The target was a META domain-containing protein from Stappiaceae.

Target sequence: MRKYVRLRWLMSACLVSALGAFSSAPADAQDAEVPLDLLGNWKAETIDGTPVAADVVTLLEFEEAGTVDGNGGCNQIFGPLRTEGRNIRIGPLSVTRKACPPDVLNQEKAFLKALNATRDFKKLPAEGALLLLDGQGTEVGRFVYAD

Starting binder: DEDIEDEEERILEILKKYGKKGRFRFERKDGYYYLYLYDENDEPIIAVPSRDPEEMLEHFERLLSKLQ

Predicted starting complex, target first:
Amino acid sequence: MRKYVRLRWLMSACLVSALGAFSSAPADAQDAEVPLDLLGNWKAETIDGTPVAADVVTLLEFEEAGTVDGNGGCNQIFGPLRTEGRNIRIGPLSVTRKACPPDVLNQEKAFLKALNATRDFKKLPAEGALLLLDGQGTEVGRFVYAD
Amino acid sequence: DEDIEDEEERILEILKKYGKKGRFRFERKDGYYYLYLYDENDEPIIAVPSRDPEEMLEHFERLLSKLQ
């Protein structure tokens, strides 16, 4: 049961458990909680304006615990997500180092660069899209729900 | 910061827990900790940067568990 996403994959369930079971988590979460509309599992459509190759799986998950999990098309990634109001910072990212075709690795490198440059985000609800933006407000990544 | 040797022992325990063989490289640079794991062919398989040794170990274990 617990291994089956007893959490129900709902970060809300984790929050409820923390409030009901331990009473410690909500006391430390002043305004640093991950924005609710950022949470979830996202699939990249474009990275720095370039479409992600159709056969490449590029995934990004923002977790309530203040972490980012994902795959850049070749390698798994993991690291901290920091929030200050509406500004976000991703990384530094831990990565695996698998060998892959050069075009896949180049796209992954661009993805990691885009994540490192991210300072803000924007939801486009009508499109089911999430945009990651740099410090100039330029779109560095475009994502849709990954199911 | 001051317990680097303790971190190295904990890294070895994590490797043992997952049955992994390989060399690691642990260094401290510009206020960050960097952990690199290499396989028996000297190919890098994990890189973990962190400002916090406990976070580093957690992130290392997270990625190592995915390499099964």
């Amino acid at each position: 049961m617990r291994k089956y996403v007893r959490l129900r994959w709902l970060m809300s369930a984790c929050l409820v458990s923390a409030l009901g079971a331990f009473s410690s988590a909500p006391a430390d979460a002043q305004d640093a909680e991950v924005p609710l509309d950022l949470l979830g599992n996202w699939k990249a459509e474009t990275i720095d304006g370039t479409p992600v190759a159709a056969d490449v799986v590029t995934l990004l998950e923002f977790e309530e615990a203040g972490t980012v999990d994902g795959n850049g098309g070749c390698n798994q990634i993991f690291g901290p997500l920091r929030t200050e109001g509406r500004n976000i910072r991703i990384g530094p990212l831990s990565v695996t180092r698998k060998a892959c075709p050069p075009d896949v690795l180049n796209q992954e490198k661009a993805f990691l660069k885009a994540l490192n440059a991210t300072r803000d985000f924007k939801k486009l609800p009508a499109e089911g899209a999430l945009l990651l933006l740099d410090g100039q407000g330029t779109e560095v990544g475009r994502f849709v729900y990954a199911d | 910061d001051e317990d680097i040797e303790d971190e190295e022992e904990r890294i070895l325990e994590i490797l043992k827990k997952y049955g992994k063989k390989g060399r690691f490289r642990f260094e401290r640079k510009d206020g960050y900790y960097y952990l690199y794991l290499y396989d028996e062919n000297d190919e890098p398989i994990i890189a973990v940067p962190s400002r916090d040794p406990e976070e580093m170990l957690e992130h290392f274990e997270r990625l190592l568990s995915k390499l099964q």

Every structure and binding outcome described here came from a computational prediction, and none was measured in an experiment.

The first mutant carried L63K and K66M, both in the binder's second helix. The model could not place the starting binder on the target with any certainty, so neither old residue had contacts to speak of. The mutant came out behind in the prediction, and the starting design remained the current lead. Its placement was just as uncertain, which left no interface from which to read a cause.

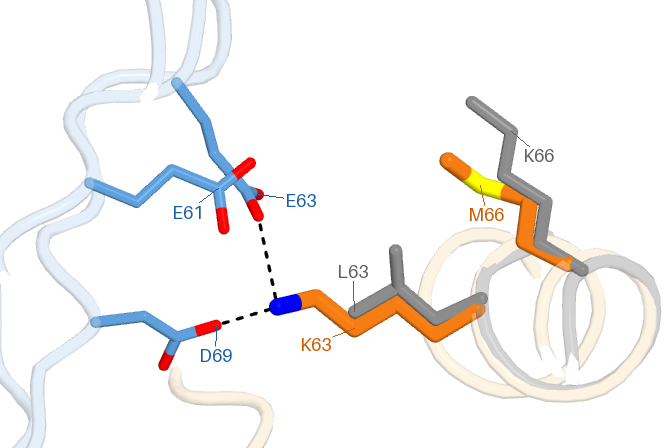
L63K and K66M near target E61, E63 and D69, with old side chains in gray, new ones in orange and target residues in blue. Throughout, dashed lines are the polar contacts of just the one model drawn; the discussion ignores those that don't recur across predictions.

Next came K20L in a binder loop and R62H in the second helix, again at positions with no reliable contacts. This mutant was more likely to bind, by the model, and became the current lead. The binder now had a defined position, with H62 hydrogen-bonded to target D69 and resting against target F78, while L20 stayed off the interface. Histidine offers both a polar nitrogen and a flat ring, so it plausibly suited an acid and an aromatic lying side by side, although the two changes were not tested separately.

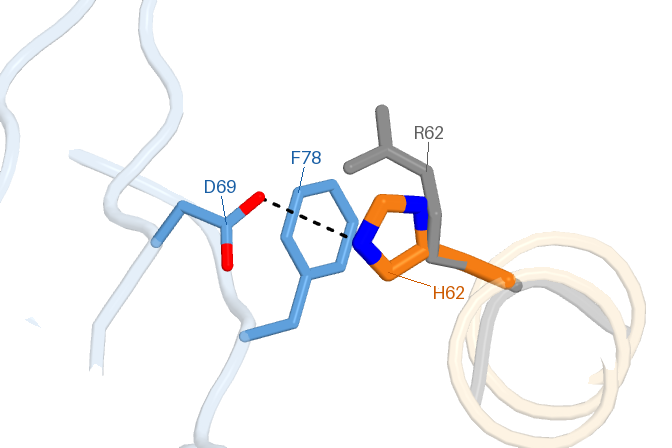
R62H with target D69 and F78.

R23Q altered a binder loop and S50Y the third strand, where neither old residue had a consistent partner on the target. The pair was predicted to be severely damaging and was dropped. The model could no longer settle on a placement. A bulky tyrosine may have crowded the strand, or the arginine may have supported the fold, but the contacts did not say.

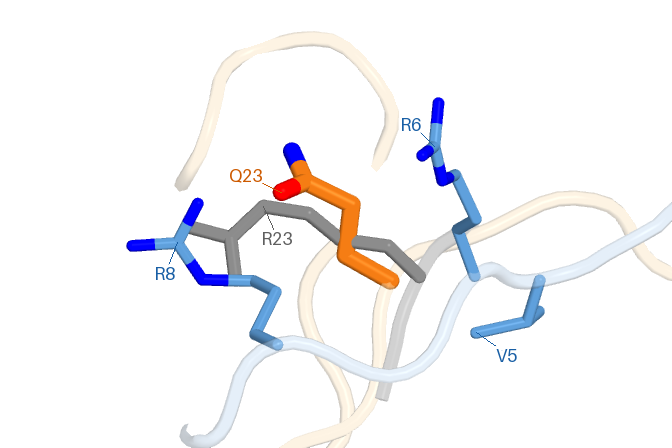
R23Q with target V5, R6 and R8.

I4R, in the first helix, was paired with the loop change G19L. Both old residues lay clear of the target. The prediction was essentially unchanged, so the current lead stood. The binder shifted, but neither new side chain found a lasting contact.

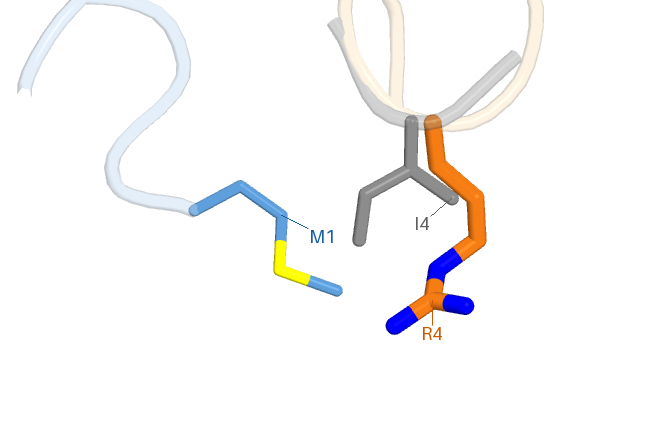
I4R with target M1.

The following mutant combined E9K in the first helix with P44V in the loop before the third strand. Binder E9 made no regular contact, whereas P44 lay against target R97. These changes were predicted to improve binding, and both were kept. The binder moved, with V44 still against R97 and K9 off the interface. Valine favors an extended backbone and restores the amide hydrogen that proline lacks, which may have helped at the entrance to the strand. The charge reversal at position 9 could also have contributed.

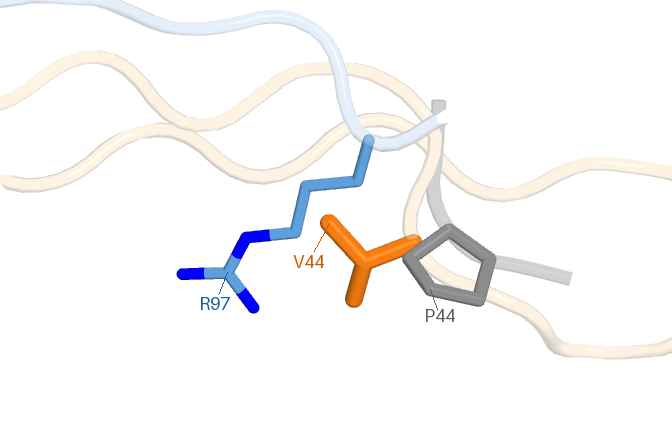
P44V with target R97.

Y32G and L63A each cut back a large side chain. Binder Y32, in the second strand, had leaned on target P92, and L63 had nestled among target Q76, F78, S94 and V95. The mutant fell far behind the current lead in the prediction and was discarded. No dependable placement remained. Alanine probably could not fill the space that leucine had occupied, while glycine may have loosened the binder's sheet, and either could have been enough.

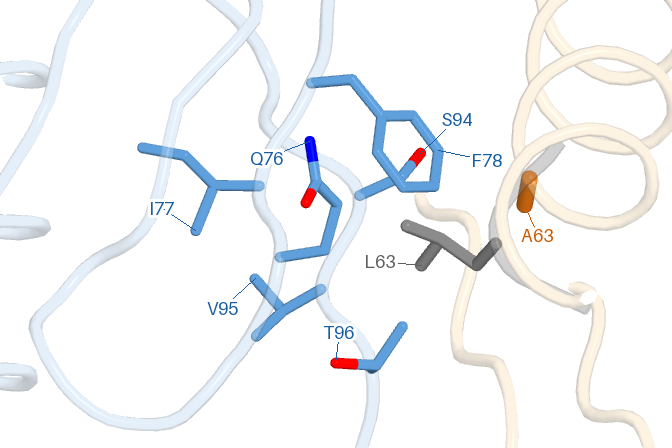
L63A with target Q76, I77, F78, S94, V95 and T96.

Y32L came next, together with A47E in the third strand. Binder Y32 touched target P92, and A47 was hydrogen-bonded, backbone to backbone, with target V95. The combination was predicted to be advantageous and became the current lead. E47 preserved the backbone bond and added a salt bridge to target R97, while L32 had no persistent contact. An acid placed within reach of that arginine was the likeliest source of the gain. Evidently position 32 did not require an aromatic ring.

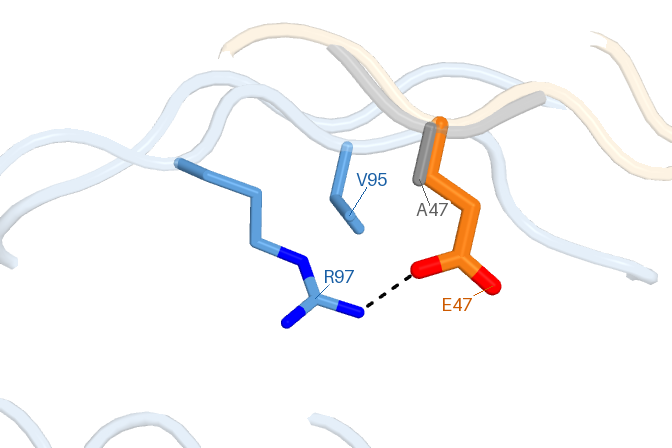
A47E with target V95 and R97.

I11V and L64V shortened a hydrophobic side chain in each binder helix, neither of which had been engaging the target. The mutant came out ahead in the prediction, and both changes were carried forward. The valines also stayed out of the interface, but binder L32 now reached target P92. Any benefit was presumably indirect, perhaps through a small adjustment of the binder's internal packing.

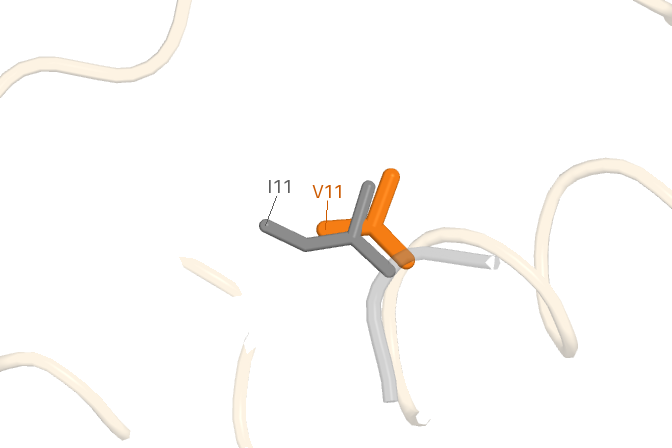
I11V, with no target residue close enough to be drawn.

In the next mutant, I4K replaced a first-helix residue with no target partner, and V44F replaced the loop valine that rested on target R97. By the model, it was less likely to bind, and it was not kept. F44 still met R97, and K4 contacted nothing consistently. Since another basic residue had been tolerated at position 4, suspicion fell more on the phenylalanine, whose ring may have fitted this spot less well than the compact valine.

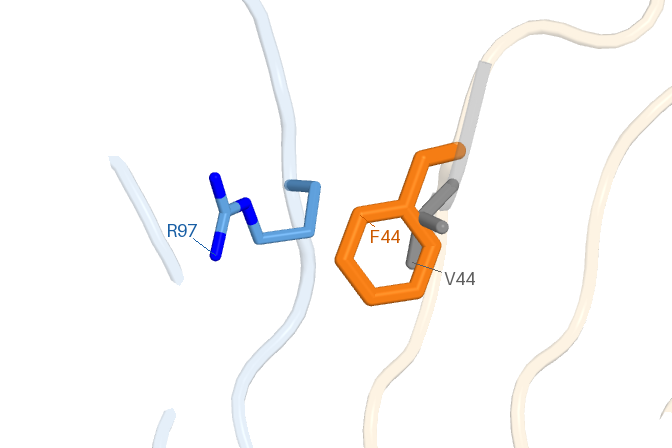
V44F with target R97.

K29N changed the binder's first strand, away from the target, and E55L changed a second-helix glutamate that only grazed target P80. Together they were predicted to impair binding, leaving the current lead in place. The binder shifted, and neither new residue held a contact. Losing so faint a touch hardly explained the result, although replacing two charged residues might have affected the binder's own surface or fold.

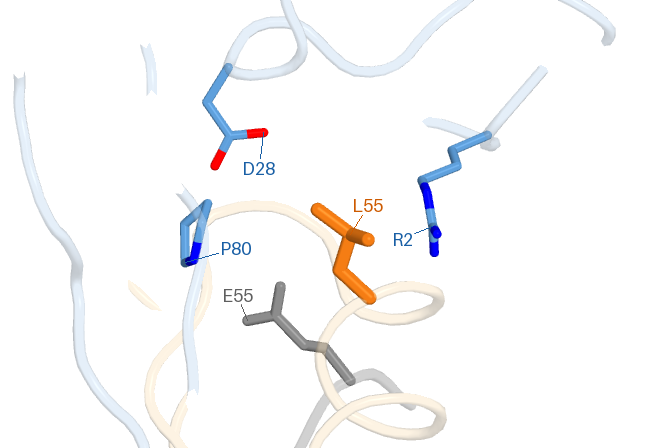
E55L with target R2, D28 and P80.

F26A was then combined with L63S. Binder F26, in the first strand, had no stable contact, while L63 sat against target Q76, F78, S94, V95 and T96. The model rated this mutant much less likely to bind, and it was rejected. S63 merely brushed S94 and T96, the binder moved, and its P49 lost contact with target S94. A26 came up against target L7 and W9. As with alanine earlier, a small residue at 63 probably left the leucine's site underfilled, though removing F26 may also have weakened the binder's core.

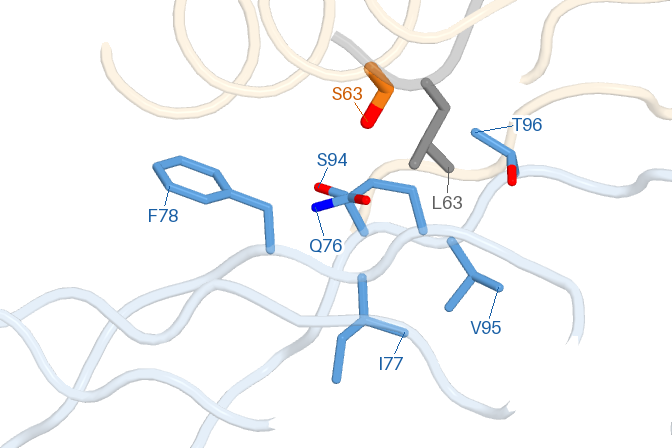
L63S with target Q76, I77, F78, S94, V95 and T96.

R25K in the first strand and R51K in a loop both conserved a positive charge. Binder R25 was clear of the target, and R51 was just within reach of target R82. The swaps were predicted to be tolerated, with no gain, so the current lead was retained. In the shifted complex neither lysine had a steady partner, suggesting that neither arginine had been contributing much.

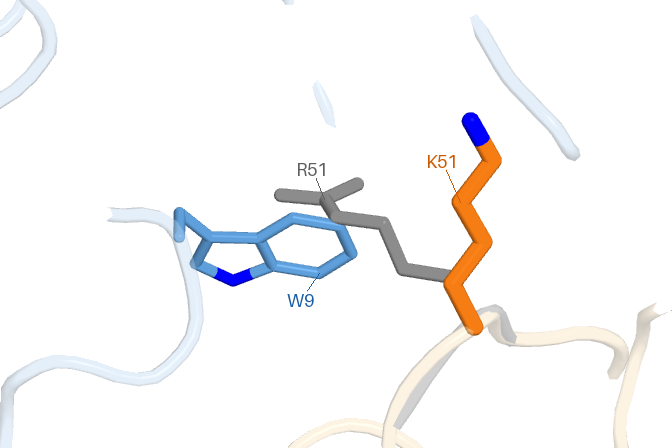
R51K with target W9.

E2D, near the binder's N-terminus, accompanied H62M. Binder E2 was off the interface, whereas H62 hydrogen-bonded to target D69 and lay on F78. This mutant finished behind in the prediction and was set aside. M62 kept the F78 contact but lost the hydrogen bond, and as the binder shifted, its F26 met target W9. D2 made no contact. The missing bond to D69 was the most plausible cause, since methionine can cover a ring but has no donor to offer a carboxylate.

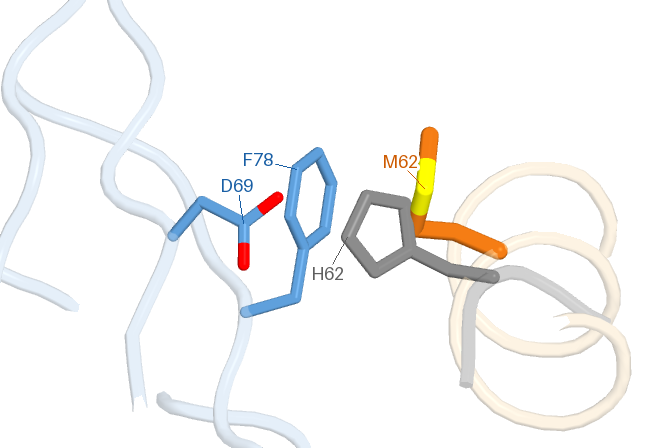
H62M with target D69 and F78.

E7K in the first helix and Y33H in the second strand replaced two binder residues without regular target contacts. Predicted binding stayed about level, and the changes were not adopted. Neither new residue engaged the target, which probably explains why even a charge reversal mattered so little.

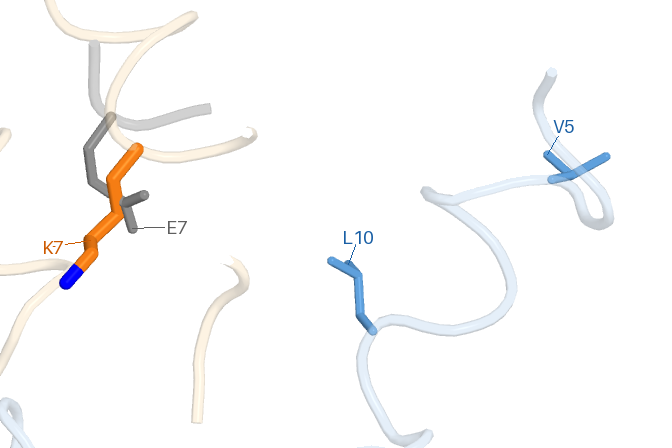
E7K with target V5 and L10.

E2P and I4V both fell at the start of the first helix, where the old side chains had no fixed partners. The model saw little difference from the current lead, which stayed. V4 lightly touched target L7, and P2 remained free. Proline is often accommodated in a helix's first turn, and this end of the binder seemed permissive.

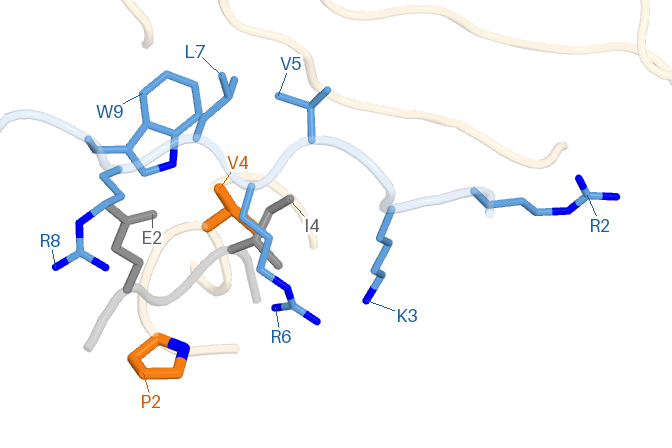
I4V and E2P with target residues including V5, R6, L7 and W9.

V48A and P49V changed neighbors in the binder's third strand. V48 had lain against target S94, and P49 against P92, L93 and S94. The mutant came out ahead in the prediction and took over as the current lead. V49 kept the contacts with P92 and L93 and formed a backbone hydrogen bond to S94, which A48 now only skimmed. As the binder resettled, its H59 gained both packing and a hydrogen bond with S94, while L32 left target P92 and L63 left target F78. Replacing proline freed a backbone amide and probably let the strand pair further along the target. The smaller alanine may have made room for H59, so the credit could not be divided.

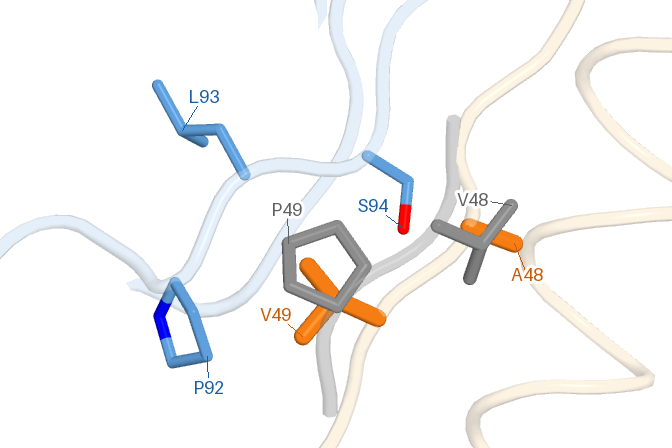
P49V and V48A with target P92, L93 and S94.

E2P appeared again, this time with L67M near the end of the second helix. Binder E2 had no target contact, and L67 had only a glancing one with target T96. The pair was predicted to be neutral and was not taken up. The binder shifted and neither new residue held a contact, implying that the touch on T96 from position 67 was dispensable.

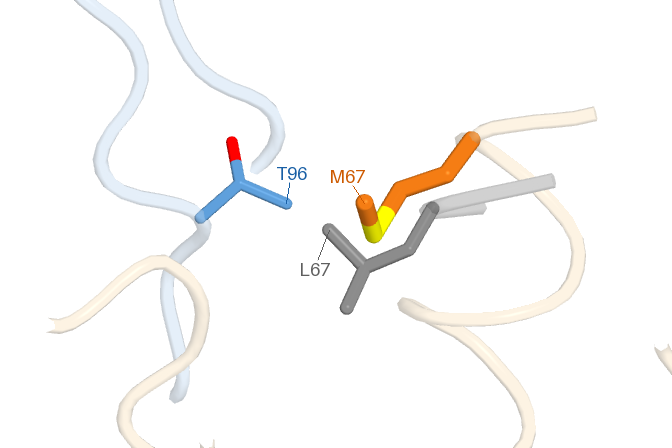
L67M with target T96.

The best design overall was therefore the one that emerged with V48A and P49V, and it also carried E9K, I11V, K20L, Y32L, P44V, A47E, R62H and L64V. It was predicted to be far more likely to bind than the starting design, with a confidently modelled interface.

Final binder: DEDIEDEEKRVLEILKKYGLKGRFRFERKDGLYYLYLYDENDEVIIEAVSRDPEEMLEHFEHLVSKLQ

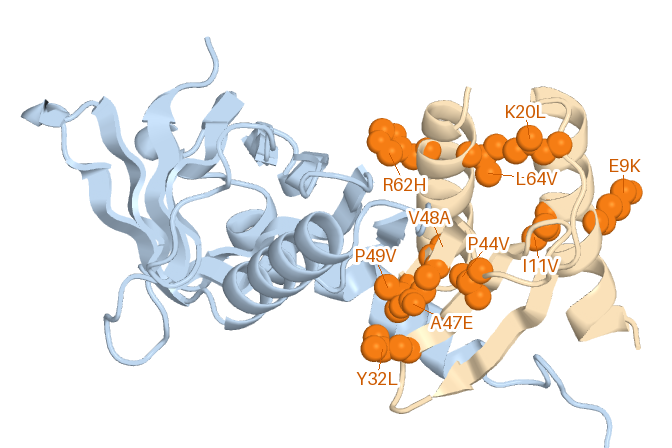
The whole final complex, with the target in pale blue, the binder in pale orange and side chains that differ from the start as orange spheres.

For this target, the predictions favored a binder that lays a strand along target P92 to R97 and a helix over the adjoining sheet. In the strand, the backbones of binder I45, E47 and V49 hydrogen-bonded to target R97, V95 and S94, respectively. The preferred side chains were a compact valine at 44 against R97, an acid at 47 to pair with that arginine, and a small residue at 48 followed by a valine covering P92 and L93. Both ends of this stretch fared better in mutants that replaced proline with valine.

In the helix, the model favored histidine at 59, against target F78 and S94, and at 62, where a ring able to donate a hydrogen bond served both F78 and D69. Position 63 appeared to need a substantial hydrophobic side chain such as leucine to cover target Q76 and S94 to T96, with binder K66 also resting on Q76. At the margins, binder D3 lay against target W9, and binder R51 sat near the like charge of target R82, a pairing with no evident benefit.

The predictions argued against small or charged residues at 63, loss of the hydrogen bond donor at 62 and a bulky ring at 44. They also suggested caution with tyrosine at 50 and with stripping the side chains from 26 or 32. Each of these preferences rested on changes made in pairs, so the best supported were those where a specific contact appeared or vanished along with the predicted outcome.